# Fitting a minibinder to an archaeal TIGR00725 family protein

The site on this archaeal TIGR00725 family protein mixes greasy helical surfaces with loops that expose backbone groups and charged side chains. A binder has to cover the nonpolar parts without stranding polar groups away from water.

Target sequence: MRKPIVTVFGSNDLSEAPEVEVLCEDLGRAIVDLGCRVACGGLGGSMTAVCRGAQSSQTYQSGDTIGILPMEDADLANPHVDVVIPTGLGLFRNMLVARAGDVCIAVRGGSGTLSEVAFAWQINKPVASLSSTGGWATELAGSRLDHRREGEEVTDLPDVEAAKLWITEVLRL

Starting binder, 66 residues: RRRRRRRRLNAYLIDDDDDLTPEELADAWEDFFEALNRRRGRRRRLTRDQRDYLDILRDPIRRRRR

Folding the sequences together gives this model.
């Protein structure tokens, strides 16, 4: 069986929310501690932090961090991505980031994060957000994005401990 | 070192879509869907799934105001 993938959505810039960087590192470490791989957009900010956190896990193995880049140049990935997928799809690469995950978690984020959450929702992926992190992650927590998934919501995760429990439950680890 | 490449002038050249508002992002996706549908010979400008996705981008909070 292949390792499960947890996709993390988040912005390329955390300069205005440095506390979220630590939370991303904790999340990445927790994902790998649970025996999962991390997938992300492969760039800076939250994407770098979550990959760096994943690599800090005592059970980390090469291949546990996956970056799906909007550019064609693999060398533009942050230094913590083990598997670089340079798509050249620009804006449209976000669909692949959402599809890569067995579950998806949003952290803070701007319109790109909103786009990825919307894709995850539309394709019936389990999707949650870290509601303490601001941005669209805060706004979308607990919400229904449309009528498509009756009785469901973007799962509200107040912290990384809640994320660990949710990942374990949804993936039946 | 990789060769220098010409920049594309469309959404394929956007590296950080957080530089776009949700409306601008939705407009870019709409143009993409319309072009895709034309290339595939579809009669509709947008499929229902494509329209639903654009609706979420343009007003994700509206459905929560109850």
């Amino acid at each position: 069986m292949r390792k499960p993938i947890v996709t993390v959505f988040g912005s390329n810039d955390l300069s205005e929310a440095p506390e979220v960087e630590v939370l991303c590192e904790d999340l990445g470490r927790a994902i790998v501690d649970l025996g999962c791989r991390v997938a992300c957009g492969g760039l800076g900010g939250s994407m770098t932090a979550v990959c760096r956190g994943a690599q800090s896990s005592q059970t980390y193995q090469s291949g546990d961090t996956i970056g799906i880049l909007p550019m064609e140049d693999a060398d533009l990935a942050n230094p913590h991505v083990d598997v670089v997928i340079p798509t050249g799809l620009g804006l449209f690469r976000n669909m692949l980031v959402a599809r890569a995950g067995d579950v998806c978690i949003a952290v803070r984020g701007g319109s790109g994060t909103l786009s990825e959450v919307a894709f995850a929702w539309q394709i019936n992926k389990p999707v949650a957000s870290l509601s303490s992190t601001g941005g669209w992650a805060t706004e979308l927590a607990g919400s229904r994005l449309d009528h498509r998934r009756e009785g469901e919501e973007v799962t509200d995760l107040p912290d990384v401990e809640a994320a660990k429990l949710w990942i374990t439950e949804v993936l039946r680890l | 070192r990789r060769r220098r490449r010409r920049r594309r002038l469309n959404a394929y050249l956007i590296d950080d879509d957080d530089d776009l508002t949700p409306e601008e992002l939705a407009d870019a996706w709409e143009d993409f869907f319309e072009a895709l549908n034309r290339r595939r010979g579809r009669r509709r400008r947008l499929t229902r799934d494509q329209r639903d996705y654009l609706d979420i981008l343009r007003d994700p909070i509206r459905r929560r105001r109850r």

All structures and binding effects here come from computation, not from experiment. Each mutant is built on and compared with the reference, the best design so far. Edits are always in the binder.

## Mutant 1

Q: What does A28→G/D52→E do to the starting design?

A: Predicted affinity is lower. In helix 2, G28 only grazes target L91 and F92, as alanine did. In helix 3, E52 keeps the salt bridge to target R148 and stays near the like-charged D146. Binder P22 loses target S111 and L114. Glycine may loosen the helix, but neither edit is tested alone. The reference stays.

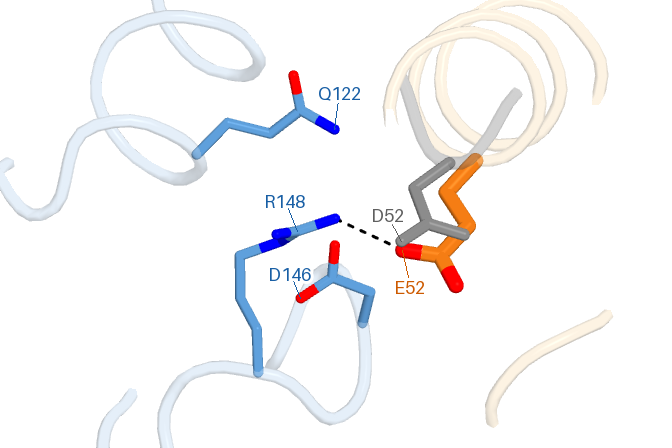
D52→E near target Q122, D146 and R148, with the old side chain gray, the new one orange and target residues blue. Dashes in these pictures mark polar contacts in a single prediction; the text counts only contacts that most of the models share.

## Mutant 2

Q: How does R2→L/A28→P fare?

A: The modelled interaction gets much weaker, with no reliable placement of the binder. R2, near the N-terminus, had no lasting target contact. Proline lacks the backbone NH that a helix needs, so disruption of helix 2 is the likelier cause. Both edits are dropped.

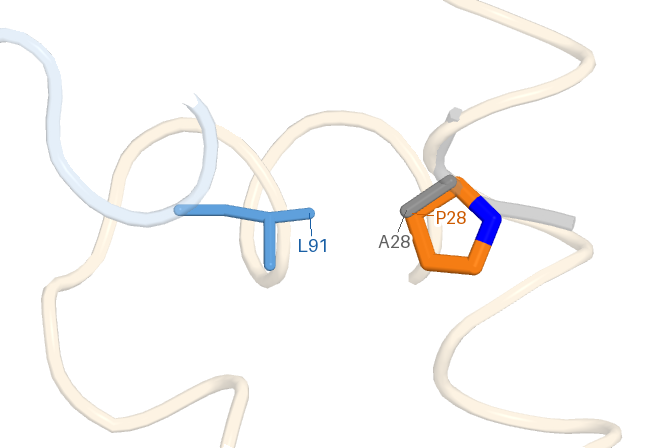
A28→P, laid onto the earlier design's pose, near target L91.

## Mutant 3

Q: What follows from L20→K/A28→M?

A: Predicted affinity falls. Loop residue 20 keeps its hydrogen bond to target S111, which uses the binder's backbone. M28 now rests against target L91, and binder I61 gains target E139 and L140. These added contacts do not explain the decline, and the reference is unchanged.

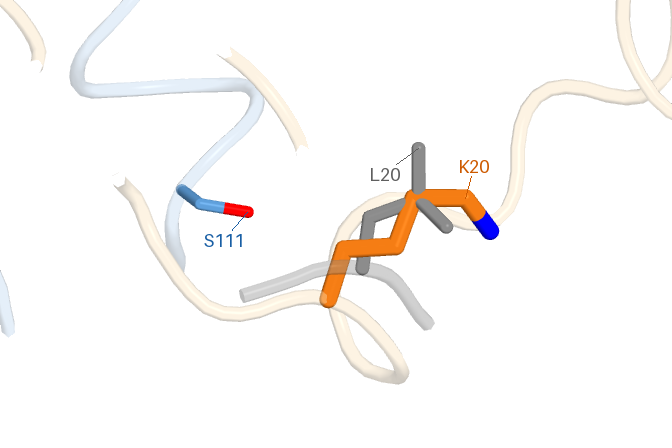
L20→K beside target S111.

## Mutant 4

Q: What is the effect of F32→W/P60→A?

A: The modelled interaction gets stronger. W32 keeps helix 2 against target F92, while A60 retains target W136 but gives up L114. Binder I61 takes over L114, and binder F33 and L57 gain target M95 and A118, respectively. Removing proline may let helix 3 settle, though the larger ring could also contribute. This becomes the reference.

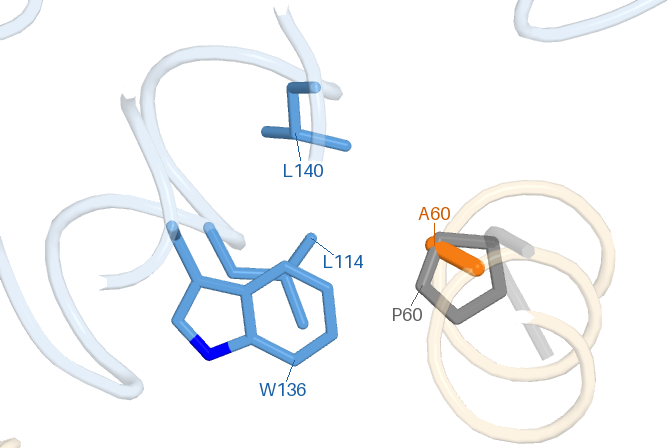
P60→A near target L114, W136 and L140.

## Mutant 5

Q: How does Y53→E/A60→S compare?

A: Predicted affinity is far lower, and the binder's position becomes uncertain. In helix 3, Y53 had lain against target A118, F119 and Q122 and hydrogen-bonded to the S115 backbone, while A60 met target W136. A charge beside such a nonpolar patch is plausibly costly, and serine may add to the loss. Neither edit is kept.

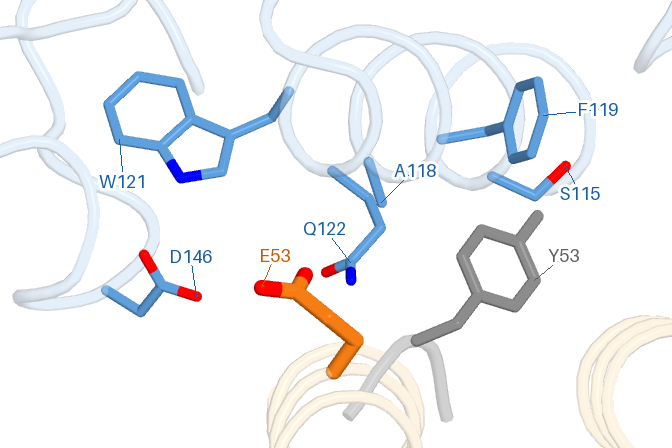
Y53→E near target S115, A118, F119, W121, Q122 and D146.

## Mutant 6

Q: What happens with Y12→H/F33→Y?

A: Predicted affinity is essentially unchanged. In helix 1, Y12 had no persistent contact in the reference, and H12 only brushes target G88, L89 and G90. In helix 2, Y33 trades contact with target M95 for a faint one with F119. Both positions seem to tolerate these aromatic swaps. The reference stands.

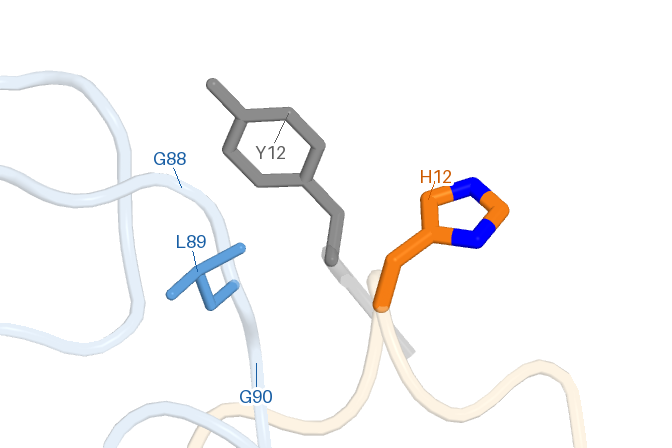
Y12→H near target G88, L89 and G90, with the old binder laid onto the new pose.

## Mutant 7

Q: Where does Y53→A/I61→V leave the design?

A: The modelled interaction weakens sharply. A53 still meets target F119 and Q122 but loses A118 and the S115 hydrogen bond. V61 no longer reaches target L114, and binder L57 loses target A118. Trimming both side chains probably leaves helix 3 poorly seated. The mutant is discarded.

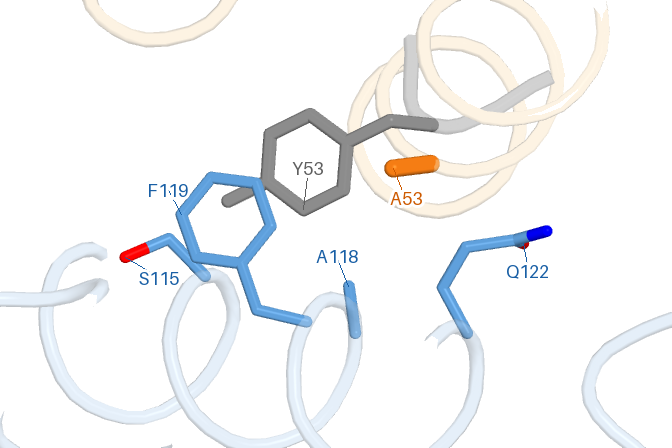
Y53→A near target S115, A118, F119 and Q122.

## Mutant 8

Q: What comes of Y12→W/I56→F?

A: Predicted affinity drops steeply. W12 gains target L89. In helix 3, F56 keeps isoleucine's contacts with target A118, L145 and D146 and adds W121, but neighbouring binder L57 loses target A118. The ring may crowd this spot, although W12 could share responsibility. The reference stays.

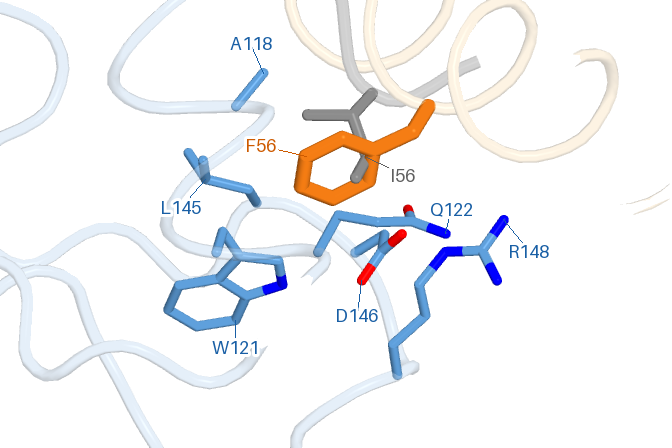
I56→F among target A118, W121, Q122, L145, D146 and R148.

## Mutant 9

Q: How does D18→P/Y53→W perform?

A: The modelled interaction is much weaker. Loop residue D18 had hydrogen-bonded to the backbone of target S111 and G112, which proline's side chain cannot do. P18 touches target L91 instead, and binder D16 shifts from target N12 to L43 and R93. W53 keeps tyrosine's neighbours but loses the hydrogen bond to target S115. Either polar loss could matter, and neither edit is retained.

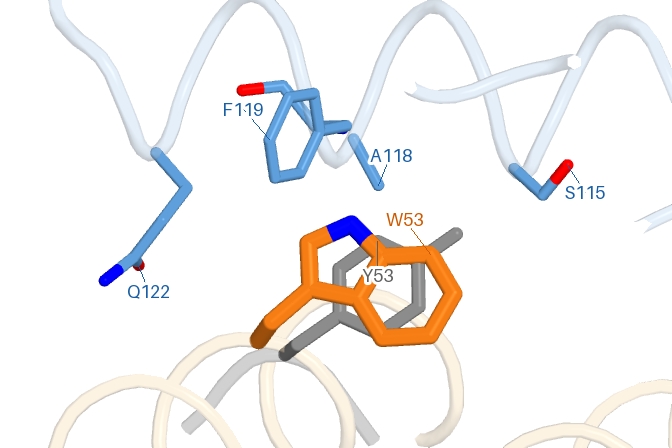
Y53→W near target S115, A118, F119 and Q122.

## Mutant 10

Q: What does L25→V/R64→K bring?

A: Predicted affinity is higher. In helix 2, V25 keeps target L91 but releases S111 and S115. In helix 3, K64 lies against target W136 and E139, as arginine did. Binder P22 gains target S111 and binder I56 gains target Q122. The smaller valine might allow a closer fit, but its effect cannot be separated from lysine's. Both edits enter the reference.

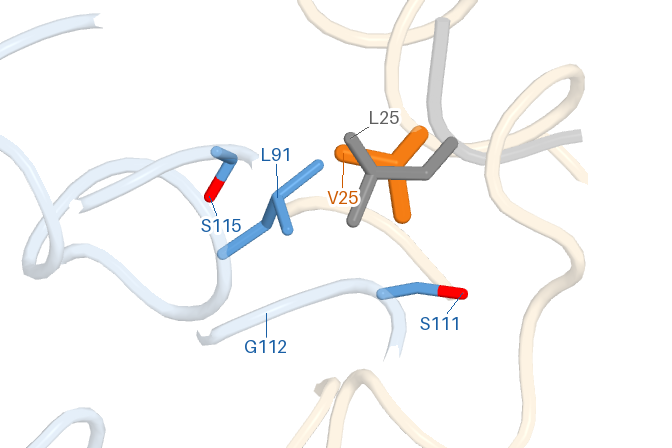
L25→V near target L91, S111, G112 and S115.

## Mutant 11

Q: What is the result of A11→M/A60→D?

A: Predicted affinity is much lower, and no dependable complex emerges. In helix 1, A11 had touched target F92 and shared a backbone hydrogen bond with L91. A60 had sat at the edge of target L114, W136 and L140. Methionine may not fit so close to the target, and aspartate is a poor match for greasy neighbours. The reference is unchanged.

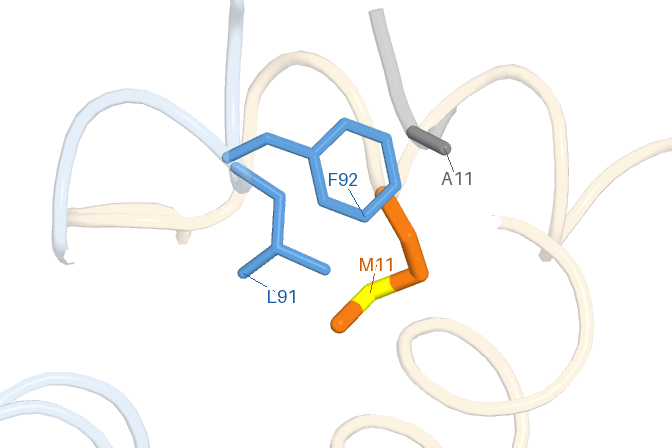
A11→M, laid onto the earlier design's pose, near target L91 and F92.

## Mutant 12

Q: How does L57→K/R63→I turn out?

A: The modelled interaction gets far weaker, leaving the binding position unresolved. In helix 3, L57 had nestled against target L114, S115 and A118, whereas R63 only skimmed target R144 and L145. Burying lysine's charge in leucine's place is the more plausible problem. Both edits are set aside.

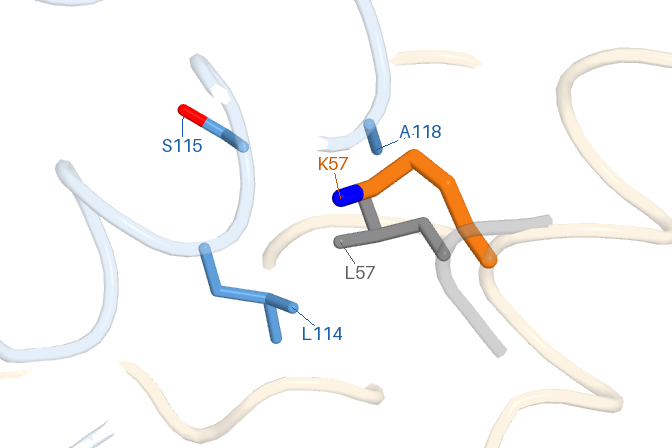
L57→K, laid onto the earlier design's pose, near target L114, S115 and A118.

## Mutant 13

Q: What does I14→S/Y53→T do?

A: The modelled interaction holds about level. Loop residue 14 stays marginal near target G90 and L91. T53 loses target A118 and the S115 hydrogen bond, but keeps F119 and Q122 and now hydrogen-bonds to Q122. Binder W29 gains target L91, S115 and F119, perhaps compensating, while binder A11 loses target L91 and F92. Tyrosine thus appears replaceable, but the reference stays.

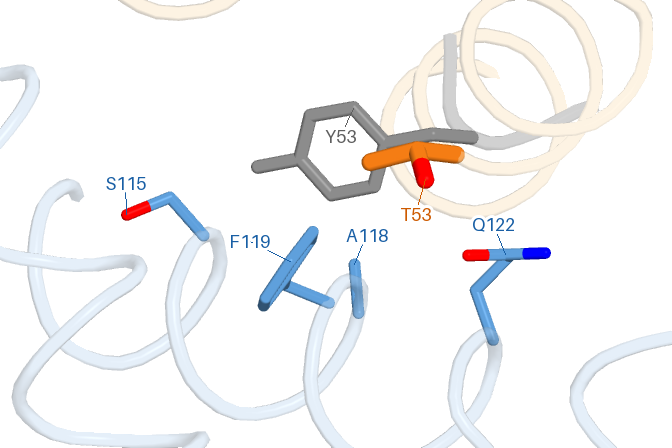
Y53→T near target S115, A118, F119 and Q122.

## Mutant 14

Q: What changes with I14→V/W29→F?

A: The modelled interaction strengthens. V14, like isoleucine, only grazes target P70, G90 and L91. In helix 2, F29 keeps target F92 and M95 and adds L91, while binder V25 gains target S111. The smaller ring probably suits this nonpolar patch, though it is not tested alone. This becomes the reference.

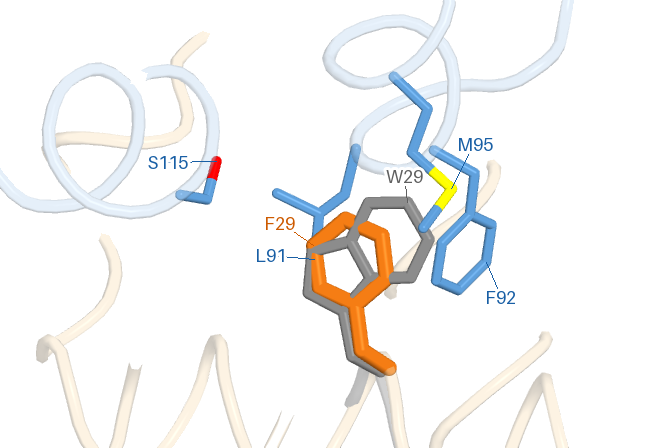
W29→F near target L91, F92, M95 and S115.

## Mutant 15

Q: How does D15→R/F29→Y measure up?

A: Predicted affinity hardly moves. Loop residue 15 touches target M71 with either charge. Y29 keeps phenylalanine's contacts and adds a hydrogen bond to the target L91 backbone, while binder V25 loses target S111. The new bond may merely repay the cost of taking a hydroxyl out of water. The reference stands.

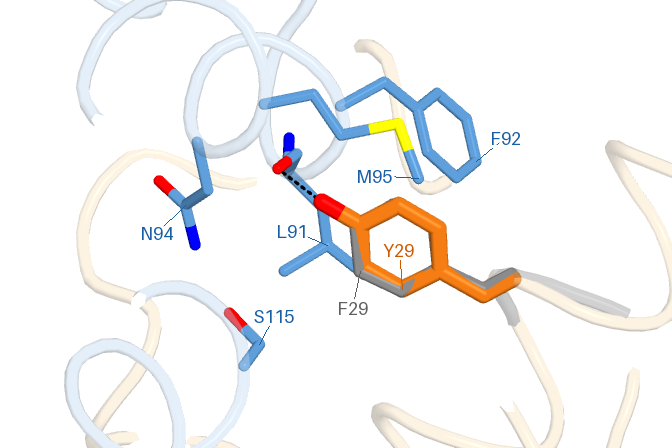
F29→Y near target L91, F92, N94, M95 and S115.

## Mutant 16

Q: What is the outcome of P22→L/K64→W?

A: Predicted affinity is far lower. In helix 2, L22 keeps target S111 and W136 and adds L114. W64 still touches target W136 and E139 but cannot form lysine's salt bridge to E139. Binder V25 also loses target L91, and binder D16 its hydrogen bond to target N12. Lost charge pairing and added bulk may both contribute. Neither edit is kept.

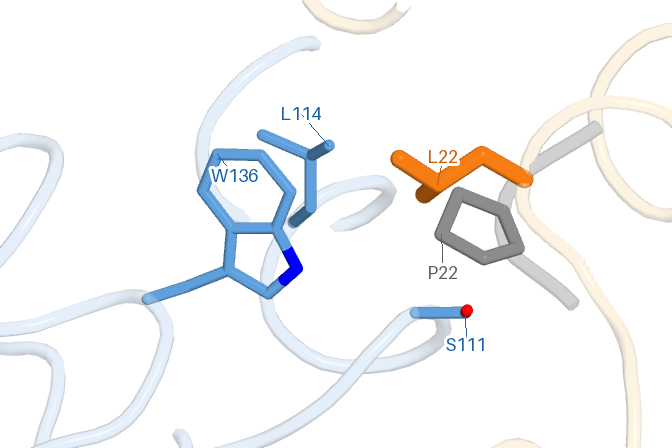
P22→L near target S111, L114 and W136.

## What this target wants

The best design is mutant 14, which carries I14→V/L25→V/W29→F/F32→W/P60→A/R64→K. Its predicted affinity is far higher than the starting design's, and its interface is modelled with confidence.

Final binder: RRRRRRRRLNAYLVDDDDDLTPEEVADAFEDWFEALNRRRGRRRRLTRDQRDYLDILRDAIRRKRR

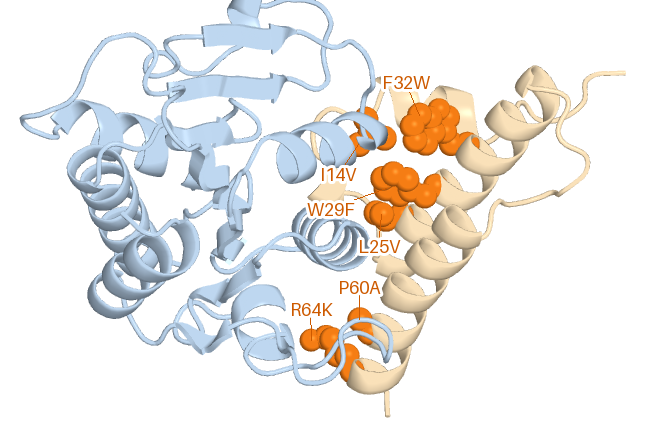
The whole final complex, with the target pale blue, the binder pale orange and side chains that differ from the start as orange spheres.

Since the edits came in pairs, preferences at single positions are inferences. The predictions favor nonpolar cover for target L91, F92 and M95, supplied by a compact V25 and aromatic F29 and W32, with a small A11 bonding to the L91 backbone. Along target L114, S115 and A118, they favor aliphatic I56, L57 and I61, with alanine nearby at binder position 60. Binder position 53 does well with tyrosine or threonine, both neutral and hydrogen-bonded to the target.

The favored polar contacts pair binder D17 with target N94, binder D18 with the target S111 backbone, binder D52 with target R148 and binder K64 with target E139.

The predictions argue against charges at binder positions 53, 57 and 60, proline at 18 or 28, trimming 53 and 61 together, and extra bulk at 11, 22 or 56. Added contacts alone do not reliably raise predicted affinity.